Replacements in a minibinder against a nucleotidyltransferase domain-containing protein

The target is a nucleotidyltransferase domain-containing protein from Alphaproteobacteria: MTNGLSEQHSNAIKYWAKQHSIIRKVILFGSRARGTHSANSDFDLAIQVFPASPHHYAQMAYMDWHDRRVEDLEAALNHRVQLEWFAPGAGLAIERSIKSEGVTVFFRQYFEDEAG

The starting binder is: MTKVAKELLDEVQEARKEAGLNLNLLQDLLYETDRKSNFALHDGKISKAEKMAVKKEIFKVFDEVKEEVRKAQ

Structure prediction before any mutation:
């Protein structure tokens, strides 16, 4: 069991994720997930989002959304954060890291509208 | 500016050349460059200011090509 994520940090990530309804899952990877980190190591986090509404250039919209969210989370953790978008099957290099070492920190079972 | 940051900015311009007016291909190429910049920032190879410069160039290029596409229609 890796100890790269304190209860305080875990709670901060969960609280941050709860503020963004599109976030389905947050996964820790990298040195903190492997247990090879130091106290000052950055947080490597991947997010999976619920399917977004339509449209044009979803990756551009995510890149625009990403900057402010990283800053907010870095402030909450008082550490640097690498936040990576993850879509299963998209051929992204981080899929191997997530599969082999990923630790789920936050999971939202349903998008808010699913039960209605 | 670090060598890595300059290489990332060059990659943005290469993405523009490769994609031409194909906005979907451009989006994919620019996303990969942005991903590389995130890793570079995380690894300490570029500064936060350099990361922001790369992101700014990415959006500038996309907006310019998007306008070129609009004018060509």
């Amino acid at each position: 069991m890796t100890n790269g994520l304190s209860e305080q940090h875990s709670n901060a990530i969960k609280y941050w994720a709860k503020q963004h309804s599109i976030i389905r899952k947050v996964i820790l990877f990298g040195s903190r997930a492997r247990g090879t980190h130091s106290a000052n190591s950055d947080f490597d986090l991947a997010i999976q989002v619920f399917p977004a509404s339509p449209h044009h250039y979803a990756q551009m919209a995510y890149m625009d959304w990403h900057d402010r969210r990283v800053e907010d989370l870095e402030a909450a953790l008082n550490h640097r954060v690498q936040l990576e978008w993850f879509a299963p099957g998209a051929g992204l290099a981080i899929e191997r890291s997530i599969k082999s070492e990923g630790v789920t920190v936050f999971f939202r079972q349903y998008f808010e509208d699913e039960a209605g | 500016m670090t060598k890595v940051a300059k290489e990332l900015l060059d990659e943005v311009q290469e993405a523009r050349k490769e994609a031409g007016l194909n906005l979907n291909l451009l989006q994919d190429l620019l996303y990969e460059t942005d991903r590389k910049s995130n890793f570079a920032l995380h690894d300490g190879k570029i500064s936060k200011a350099e990361k922001m410069a790369v992101k700014k160039e990415i959006f500038k290029v996309f907006d310019e090509v998007k306008e070129e596409v609009r004018k060509a229609q």

All structures and effects here come from comparing computed models, and none is measured.

Round 1 makes p.Leu23Trp and p.Phe39Gly in the binder's second helix, where Leu23 rests against target Tyr57 and Phe39 against target Gln82. Predicted binding worsens, so the parent sequence stays. The variant cannot be placed reliably, but glycine plausibly costs both side-chain packing and helix stability.

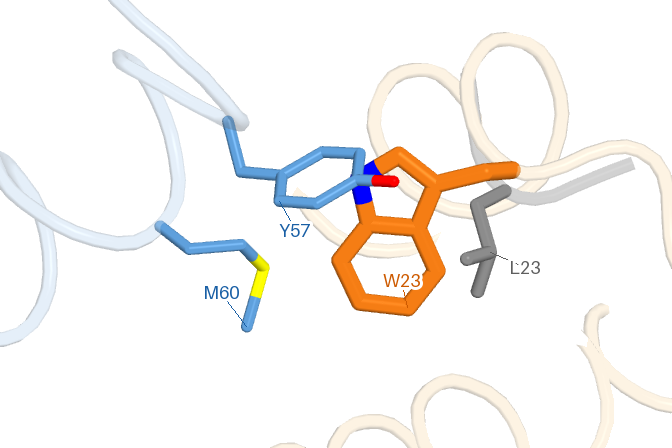
The p.Leu23Trp site is overlaid near target Tyr57 and Met60, with the old side chain gray, the new one orange and target residues blue. Dashes in these pictures mark polar contacts in a single prediction; the discussion ignores those that don't recur across predictions.

Round 2 combines p.Gln27Leu, p.Lys55Arg and p.Phe59Glu. Gln27 hydrogen-bonds to the target backbone from Ala58 to Met60. In the third helix, Lys55 forms a salt bridge with target Asp67, and Phe59 covers target Met60, Met63 and Asp64. Introduced into the parent sequence, these produce a predicted loss in binding and are dropped. The pose is uncertain, though leucine cannot make glutamine's side-chain hydrogen bonds, and glutamate seems ill suited beside methionines and an aspartate.

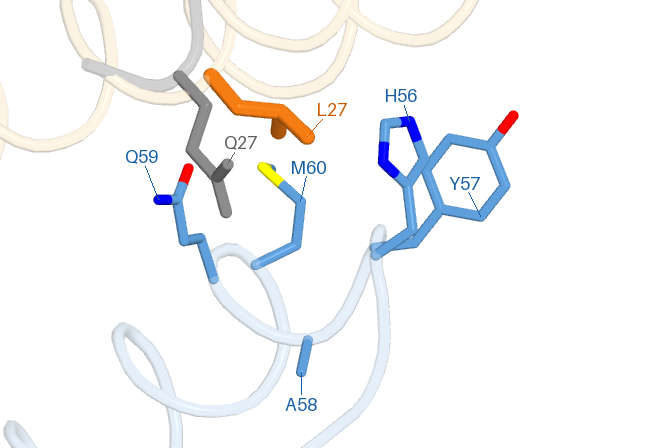
The p.Gln27Leu site is shown with target His56 through Met60.

Round 3 tries p.Asn24Tyr, p.Asp28His and p.Lys55Ile. Asn24 and Asp28 only graze target Tyr57 and Gln59, respectively, while Lys55 bonds to target Asp67 and the Met63 backbone. If you make these replacements, predicted binding goes down, so the parent stands. No dependable pose emerges, but losing lysine's charge pairing is one possible cause.

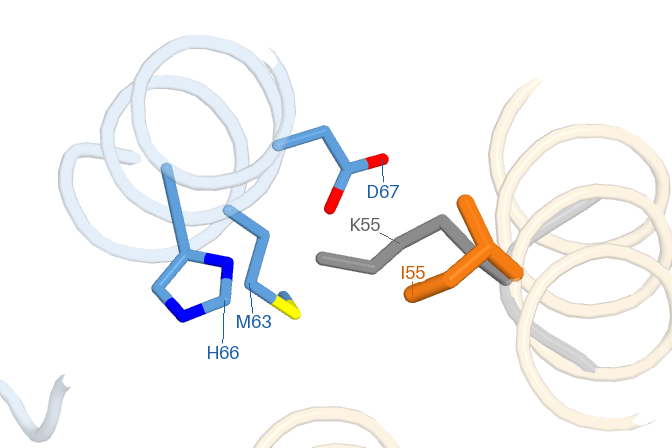
The p.Lys55Ile site is overlaid near target Met63, His66 and Asp67.

Round 4 brings p.Asp28Leu, p.Asn38Lys and p.Lys51Tyr. The old residues make only light contact: Asp28 with target Gln59, Asn38 with target His66 and Gln82, and Lys51 with target Asp67. According to the prediction, this variant binds about as well as the parent, which is retained. Lys38 meets target His66 and Tyr51 hydrogen-bonds to target Asp67. Those gains may be offset, since binder Gln27 loses its bond to target Met60 and binder Phe39 leaves target Gln82.

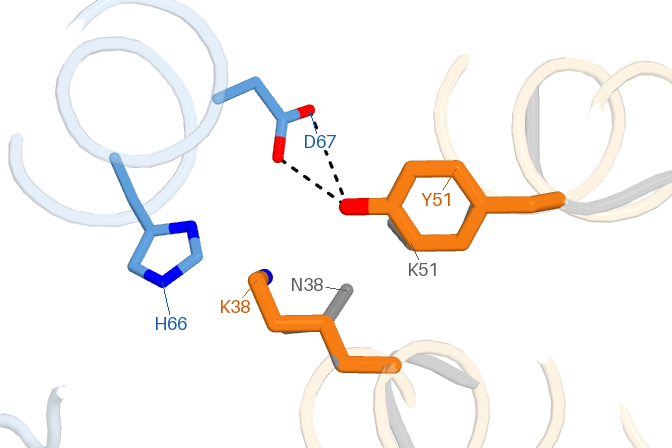
The p.Asn38Lys and p.Lys51Tyr sites are overlaid near target His66 and Asp67.

Round 5 pairs p.Leu30Phe with p.Phe59Met. Leu30 brushes target Met63, and Phe59 lies across target Met60, Met63 and Asp64. Modelled binding worsens, and neither is kept. With no trustworthy pose, I can only suggest that flexible methionine covers this patch less well than a flat ring.

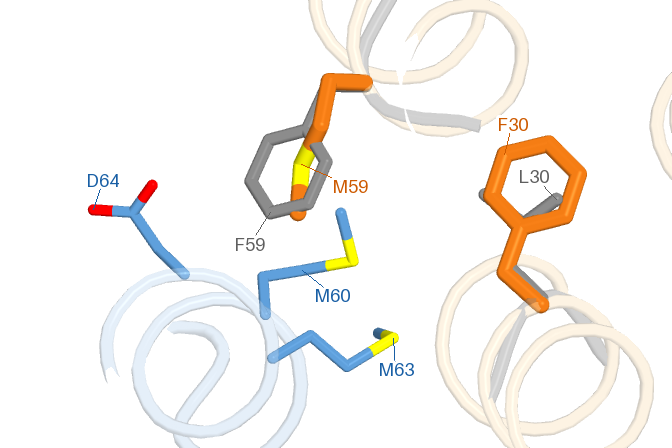
The p.Phe59Met and p.Leu30Phe sites are overlaid near target Met60, Met63 and Asp64.

Round 6 tests p.Asp28Phe and p.Tyr31Phe. Asp28 skims target Gln59, while Tyr31 sits among target Gln59, Tyr62, Met63 and Trp85. Together they produce essentially no net change in predicted binding, and the parent stays. Phe28 remains marginal and Phe31 keeps the same neighbors, suggesting that the tyrosine hydroxyl adds little.

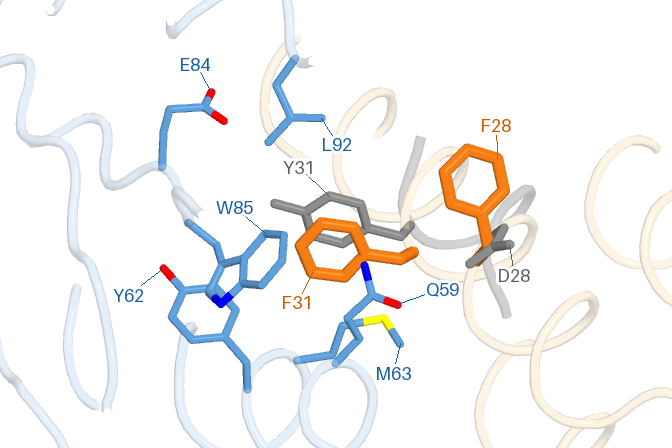
The p.Tyr31Phe and p.Asp28Phe sites are shown with target Gln59, Tyr62, Met63 and Trp85.

Round 7 makes p.Asn24Asp and p.Phe62Tyr. Asn24 lies at the edge of target Tyr57, and third-helix Phe62 leans on target Tyr57 and Met60. If you make both, computed binding goes down, so they are discarded. The placement is unresolved, though either replacement could add unwelcome polarity near this greasy patch.

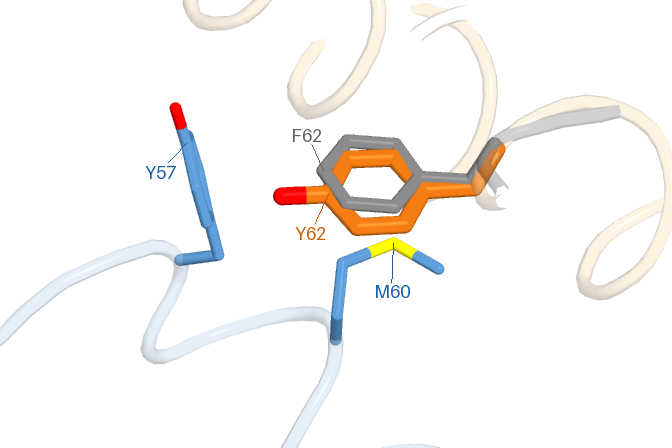
The p.Phe62Tyr site is overlaid near target Tyr57 and Met60.

Round 8 groups p.His42Asn, p.Lys48Ala and p.Ile58Val. His42 touches target Asp42 and hydrogen-bonds to target Gln82, while Lys48 and Ile58 just reach target Glu71 and Met60, respectively. The variant is predicted to bind worse than the parent and is set aside. Its pose is unclear, but every side chain shrinks, so lost reach is a reasonable guess.

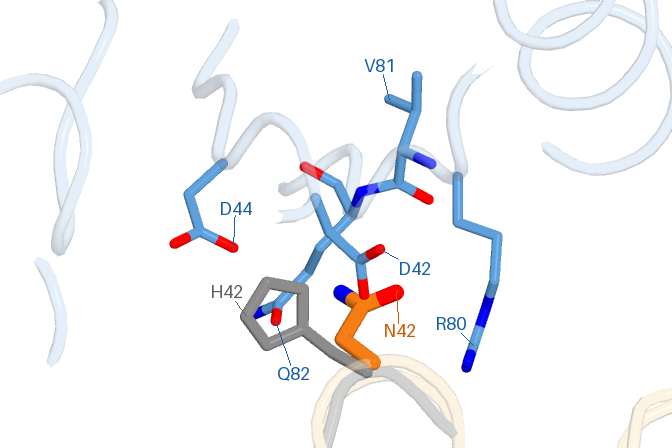
The p.His42Asn site is overlaid near target Asp42, Arg80 and Gln82.

Round 9 combines p.Asp28Asn and p.Asp34Phe in the second helix. Asp28 hardly meets target Gln59, and Asp34 lies against target Met63. Predicted binding improves greatly, and this becomes the parent sequence. Asn28 stays peripheral, Phe34 contacts target Met63 and His66, and binder Lys51 gains a salt bridge to target Asp67. A ring probably suits the methionine better than a carboxylate does, although neither replacement is tested alone.

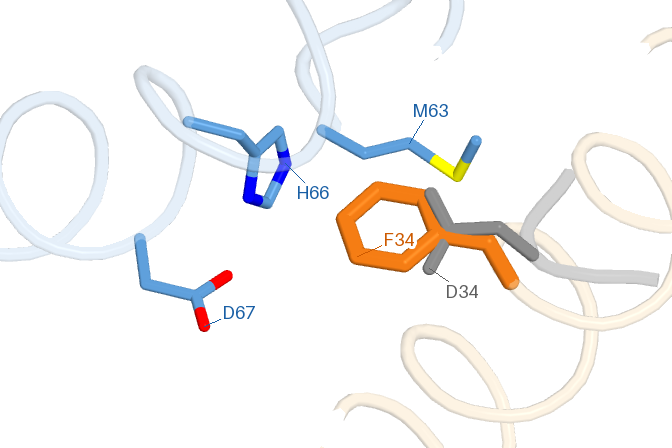
The p.Asp34Phe site is shown with target Met63, His66 and Asp67.

Round 10 tries p.Leu30Phe, p.Arg35Asn and p.Phe39Lys. Leu30 grazes target Met63, while on the target's strand Glu84 pairs with binder Arg35 and Gln82 meets binder Phe39. Introduced into the parent, these produce a predicted gain in binding and are carried forward. Phe30 makes little contact, and Lys39 still touches target Gln82. Asn35 trades the salt bridge for a hydrogen bond to the target's Trp85 backbone, and binder Glu32 now bonds to the target's Ala93 backbone. A closer fit on this side may outweigh the contacts that binder Leu23 and Gln27 lose with target Tyr57.

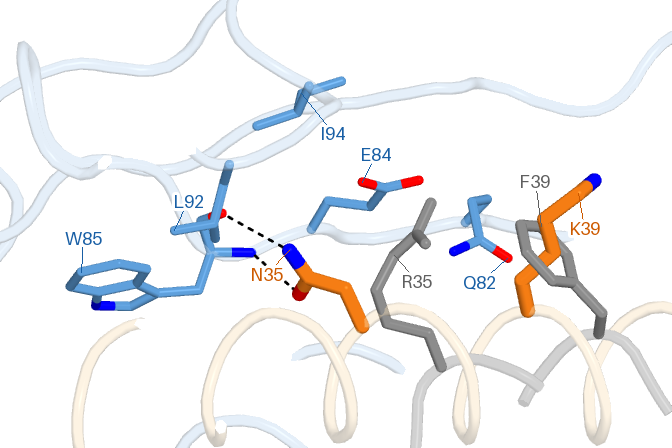
The p.Arg35Asn and p.Phe39Lys sites are shown with target Gln82, Glu84 and Trp85.

Round 11 pairs p.Thr2Ser with p.Tyr31Val. Thr2 is in a loop with no lasting target contact, and Tyr31 nestles against target Gln59, Tyr62, Met63 and Trp85. If you make these, predicted binding goes down, and the parent is unchanged. Val31 no longer reaches target Met63, and binder Glu32 loses its bond to target Ala93, though the contacts with target Tyr57 return. This exchange does not clearly explain the loss.

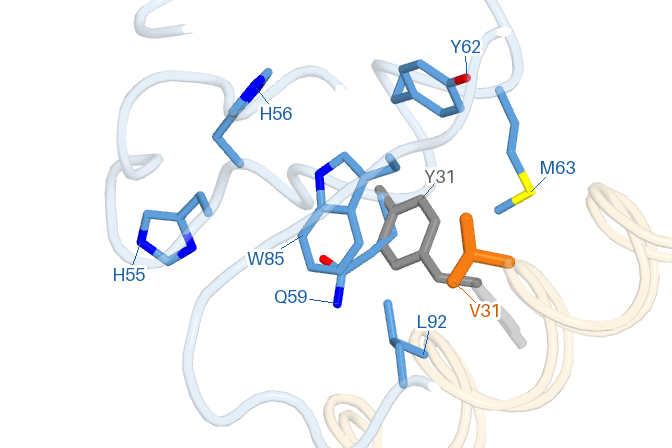
The p.Tyr31Val site is shown with target Gln59, Tyr62, Met63 and Trp85.

Round 12 takes p.Tyr31Val with p.His42Ile and p.Lys45Leu. Tyr31 has the same neighbors as before, His42 hydrogen-bonds to target Asp42 and Arg80, and loop residue Lys45 has no regular partner. According to the prediction, this variant binds better than the parent, which it replaces. Val31 touches target Gln59, Trp85 and Leu92, Ile42 rests on target Arg80 and Gln82, and binder Leu23 and Gln27 regain target Tyr57. Since Val31 also appears in a losing variant, the gain probably depends on its companions.

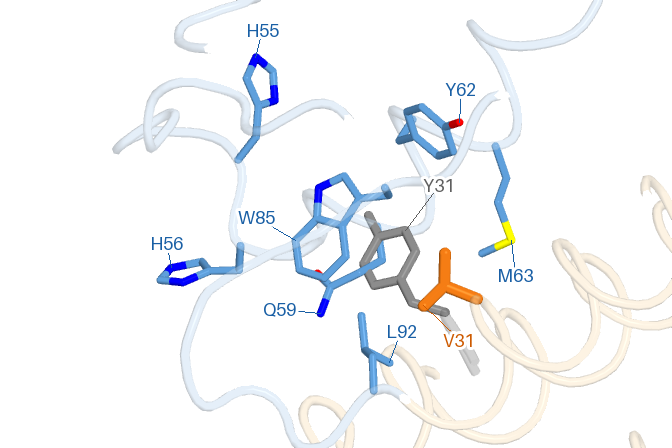
The p.Tyr31Val site is shown with target Gln59, Trp85 and Leu92.

Round 13 makes p.Asn28Asp and p.Phe34Asp. In the current parent, Asn28 hydrogen-bonds to target Gln59 and the Ala90 backbone, and Phe34 fits against target Tyr62, Met63 and His66. Predicted binding worsens sharply, so both are rejected. The binder adopts a different pose, with Asp28 out of contact and Asp34 near the like-charged target Glu84. This mirrors round 9 and suggests that the pair helps set the orientation.

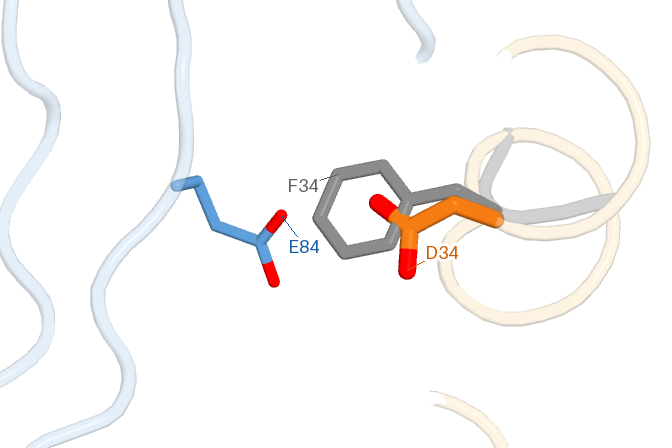
The p.Phe34Asp site is overlaid near target Glu84.

Round 14 tests p.Leu23Glu and p.Phe34Ile. Leu23 leans on target Tyr57, and Phe34 spans target Tyr62, Met63 and His66. Together they produce a large predicted loss in binding and are dropped. Glu23 only skims target Tyr57, and Ile34 keeps just target Met63. Hydrophobicity alone may not be enough at position 34, though the new charge at 23 could share the blame.

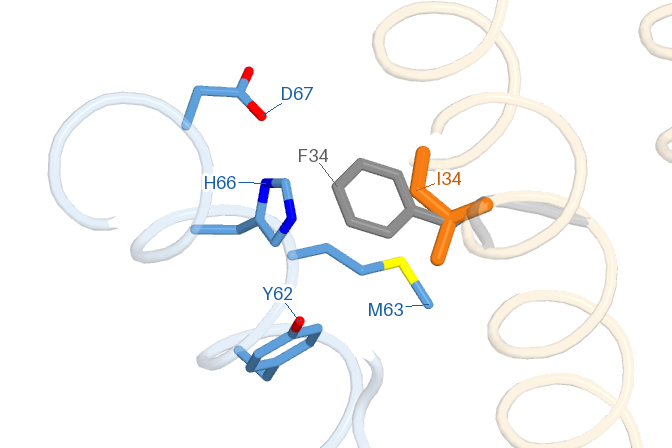
The p.Phe34Ile site is shown with target Tyr62, Met63 and His66.

Round 15 puts p.Met52Gly, p.Phe59Ala and p.Phe62Lys into the third helix. Met52 brushes target Asp67, Phe59 covers target Met60, Met63 and Asp64, and Phe62 covers target Tyr57 and Met60. If you make these, computed binding goes far down, and the parent stays. Gly52 loses contact, Ala59 scarcely reaches target Met60, and Lys62 keeps that methionine but loses target Tyr57. Stripping the aromatic cover is the likely cost, perhaps compounded by glycine loosening the helix.

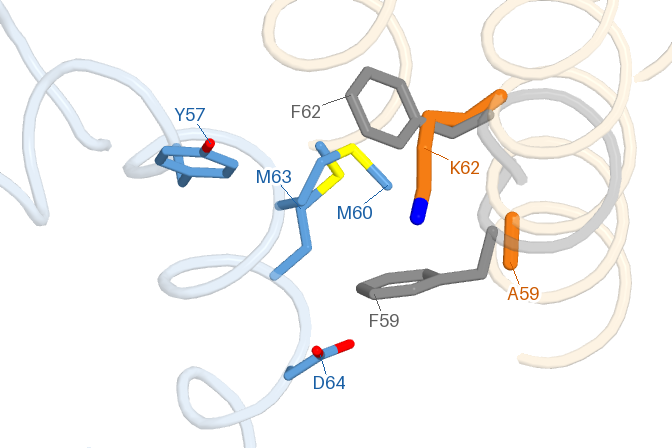
The p.Phe59Ala and p.Phe62Lys sites are shown with target Tyr57, Met60, Met63 and Asp64.

Round 16 makes p.Thr33Ile and p.Asp43Asn at second-helix positions with no consistent target contact. The variant is predicted to bind better than the parent and takes its place. Neither new side chain engages the target, so contacts do not explain the gain.

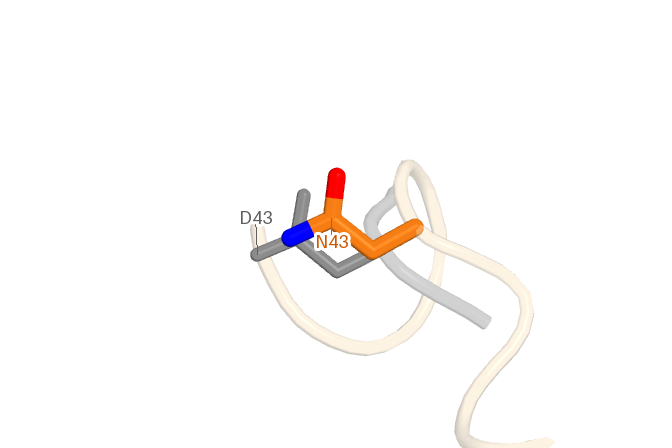
The p.Asp43Asn site is shown with no target residue close enough to draw.

Round 17 combines p.Phe34Leu, p.Phe59Leu and p.Lys66Met. Phe34 and Phe59 both meet target Met63 and its helical neighbors, while Lys66 lies along target Tyr57. Predicted binding worsens greatly, and none is kept. No reliable pose results, but leucines may be too small to stand in for the rings.

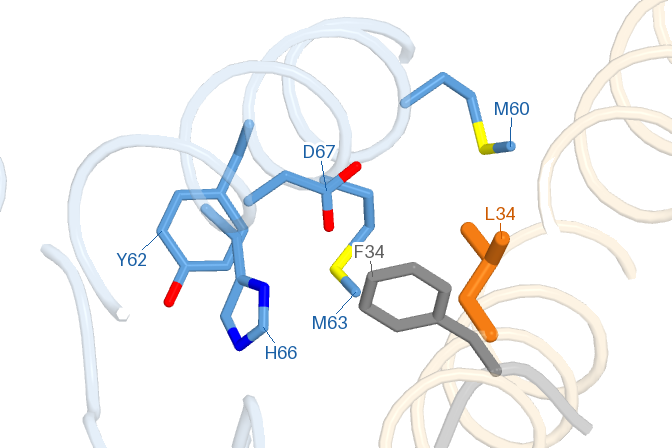
The p.Phe34Leu site is shown with target Tyr62, Met63 and His66.

The best design comes from round 16 and is predicted to bind far better than the starting binder, with a confidently modelled interface: MTKVAKELLDEVQEARKEAGLNLNLLQNLFVEIFNKSNKALINGLISKAEKMAVKKEIFKVFDEVKEEVRKAQ

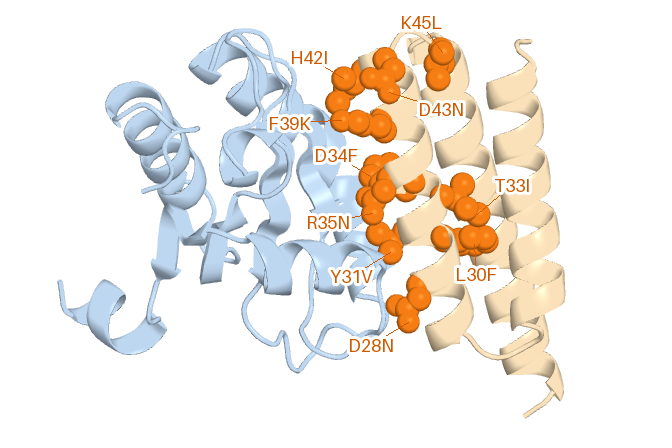
The final complex has the target in pale blue, the binder in pale orange and the side chains that differ from the start as orange spheres.

The predictions favor aromatic cover over target Tyr57 and the helix carrying Met60, Tyr62, Met63 and His66. That means phenylalanine at binder positions 34, 59 and 62, with Leu23 beside target Tyr57. Around this core, they favor binder Gln27 and Asn28 for hydrogen bonds near target Gln59, and binder lysines at 48, 51 and 55 facing target Glu71 and Asp67. On the strand side, binder Asn35 hydrogen-bonds to target Glu84, Lys39 pairs with target Asp44, and Ile42 rests on target Arg80 and Gln82. Binder position 31 can be aromatic or, in the right company, valine.

The models argue against aspartates at binder positions 28 and 34 together, against exchanging the core phenylalanines for smaller or more polar residues, and against glycine in the helices. Every round changes several residues at once, so these preferences are inferred from combinations.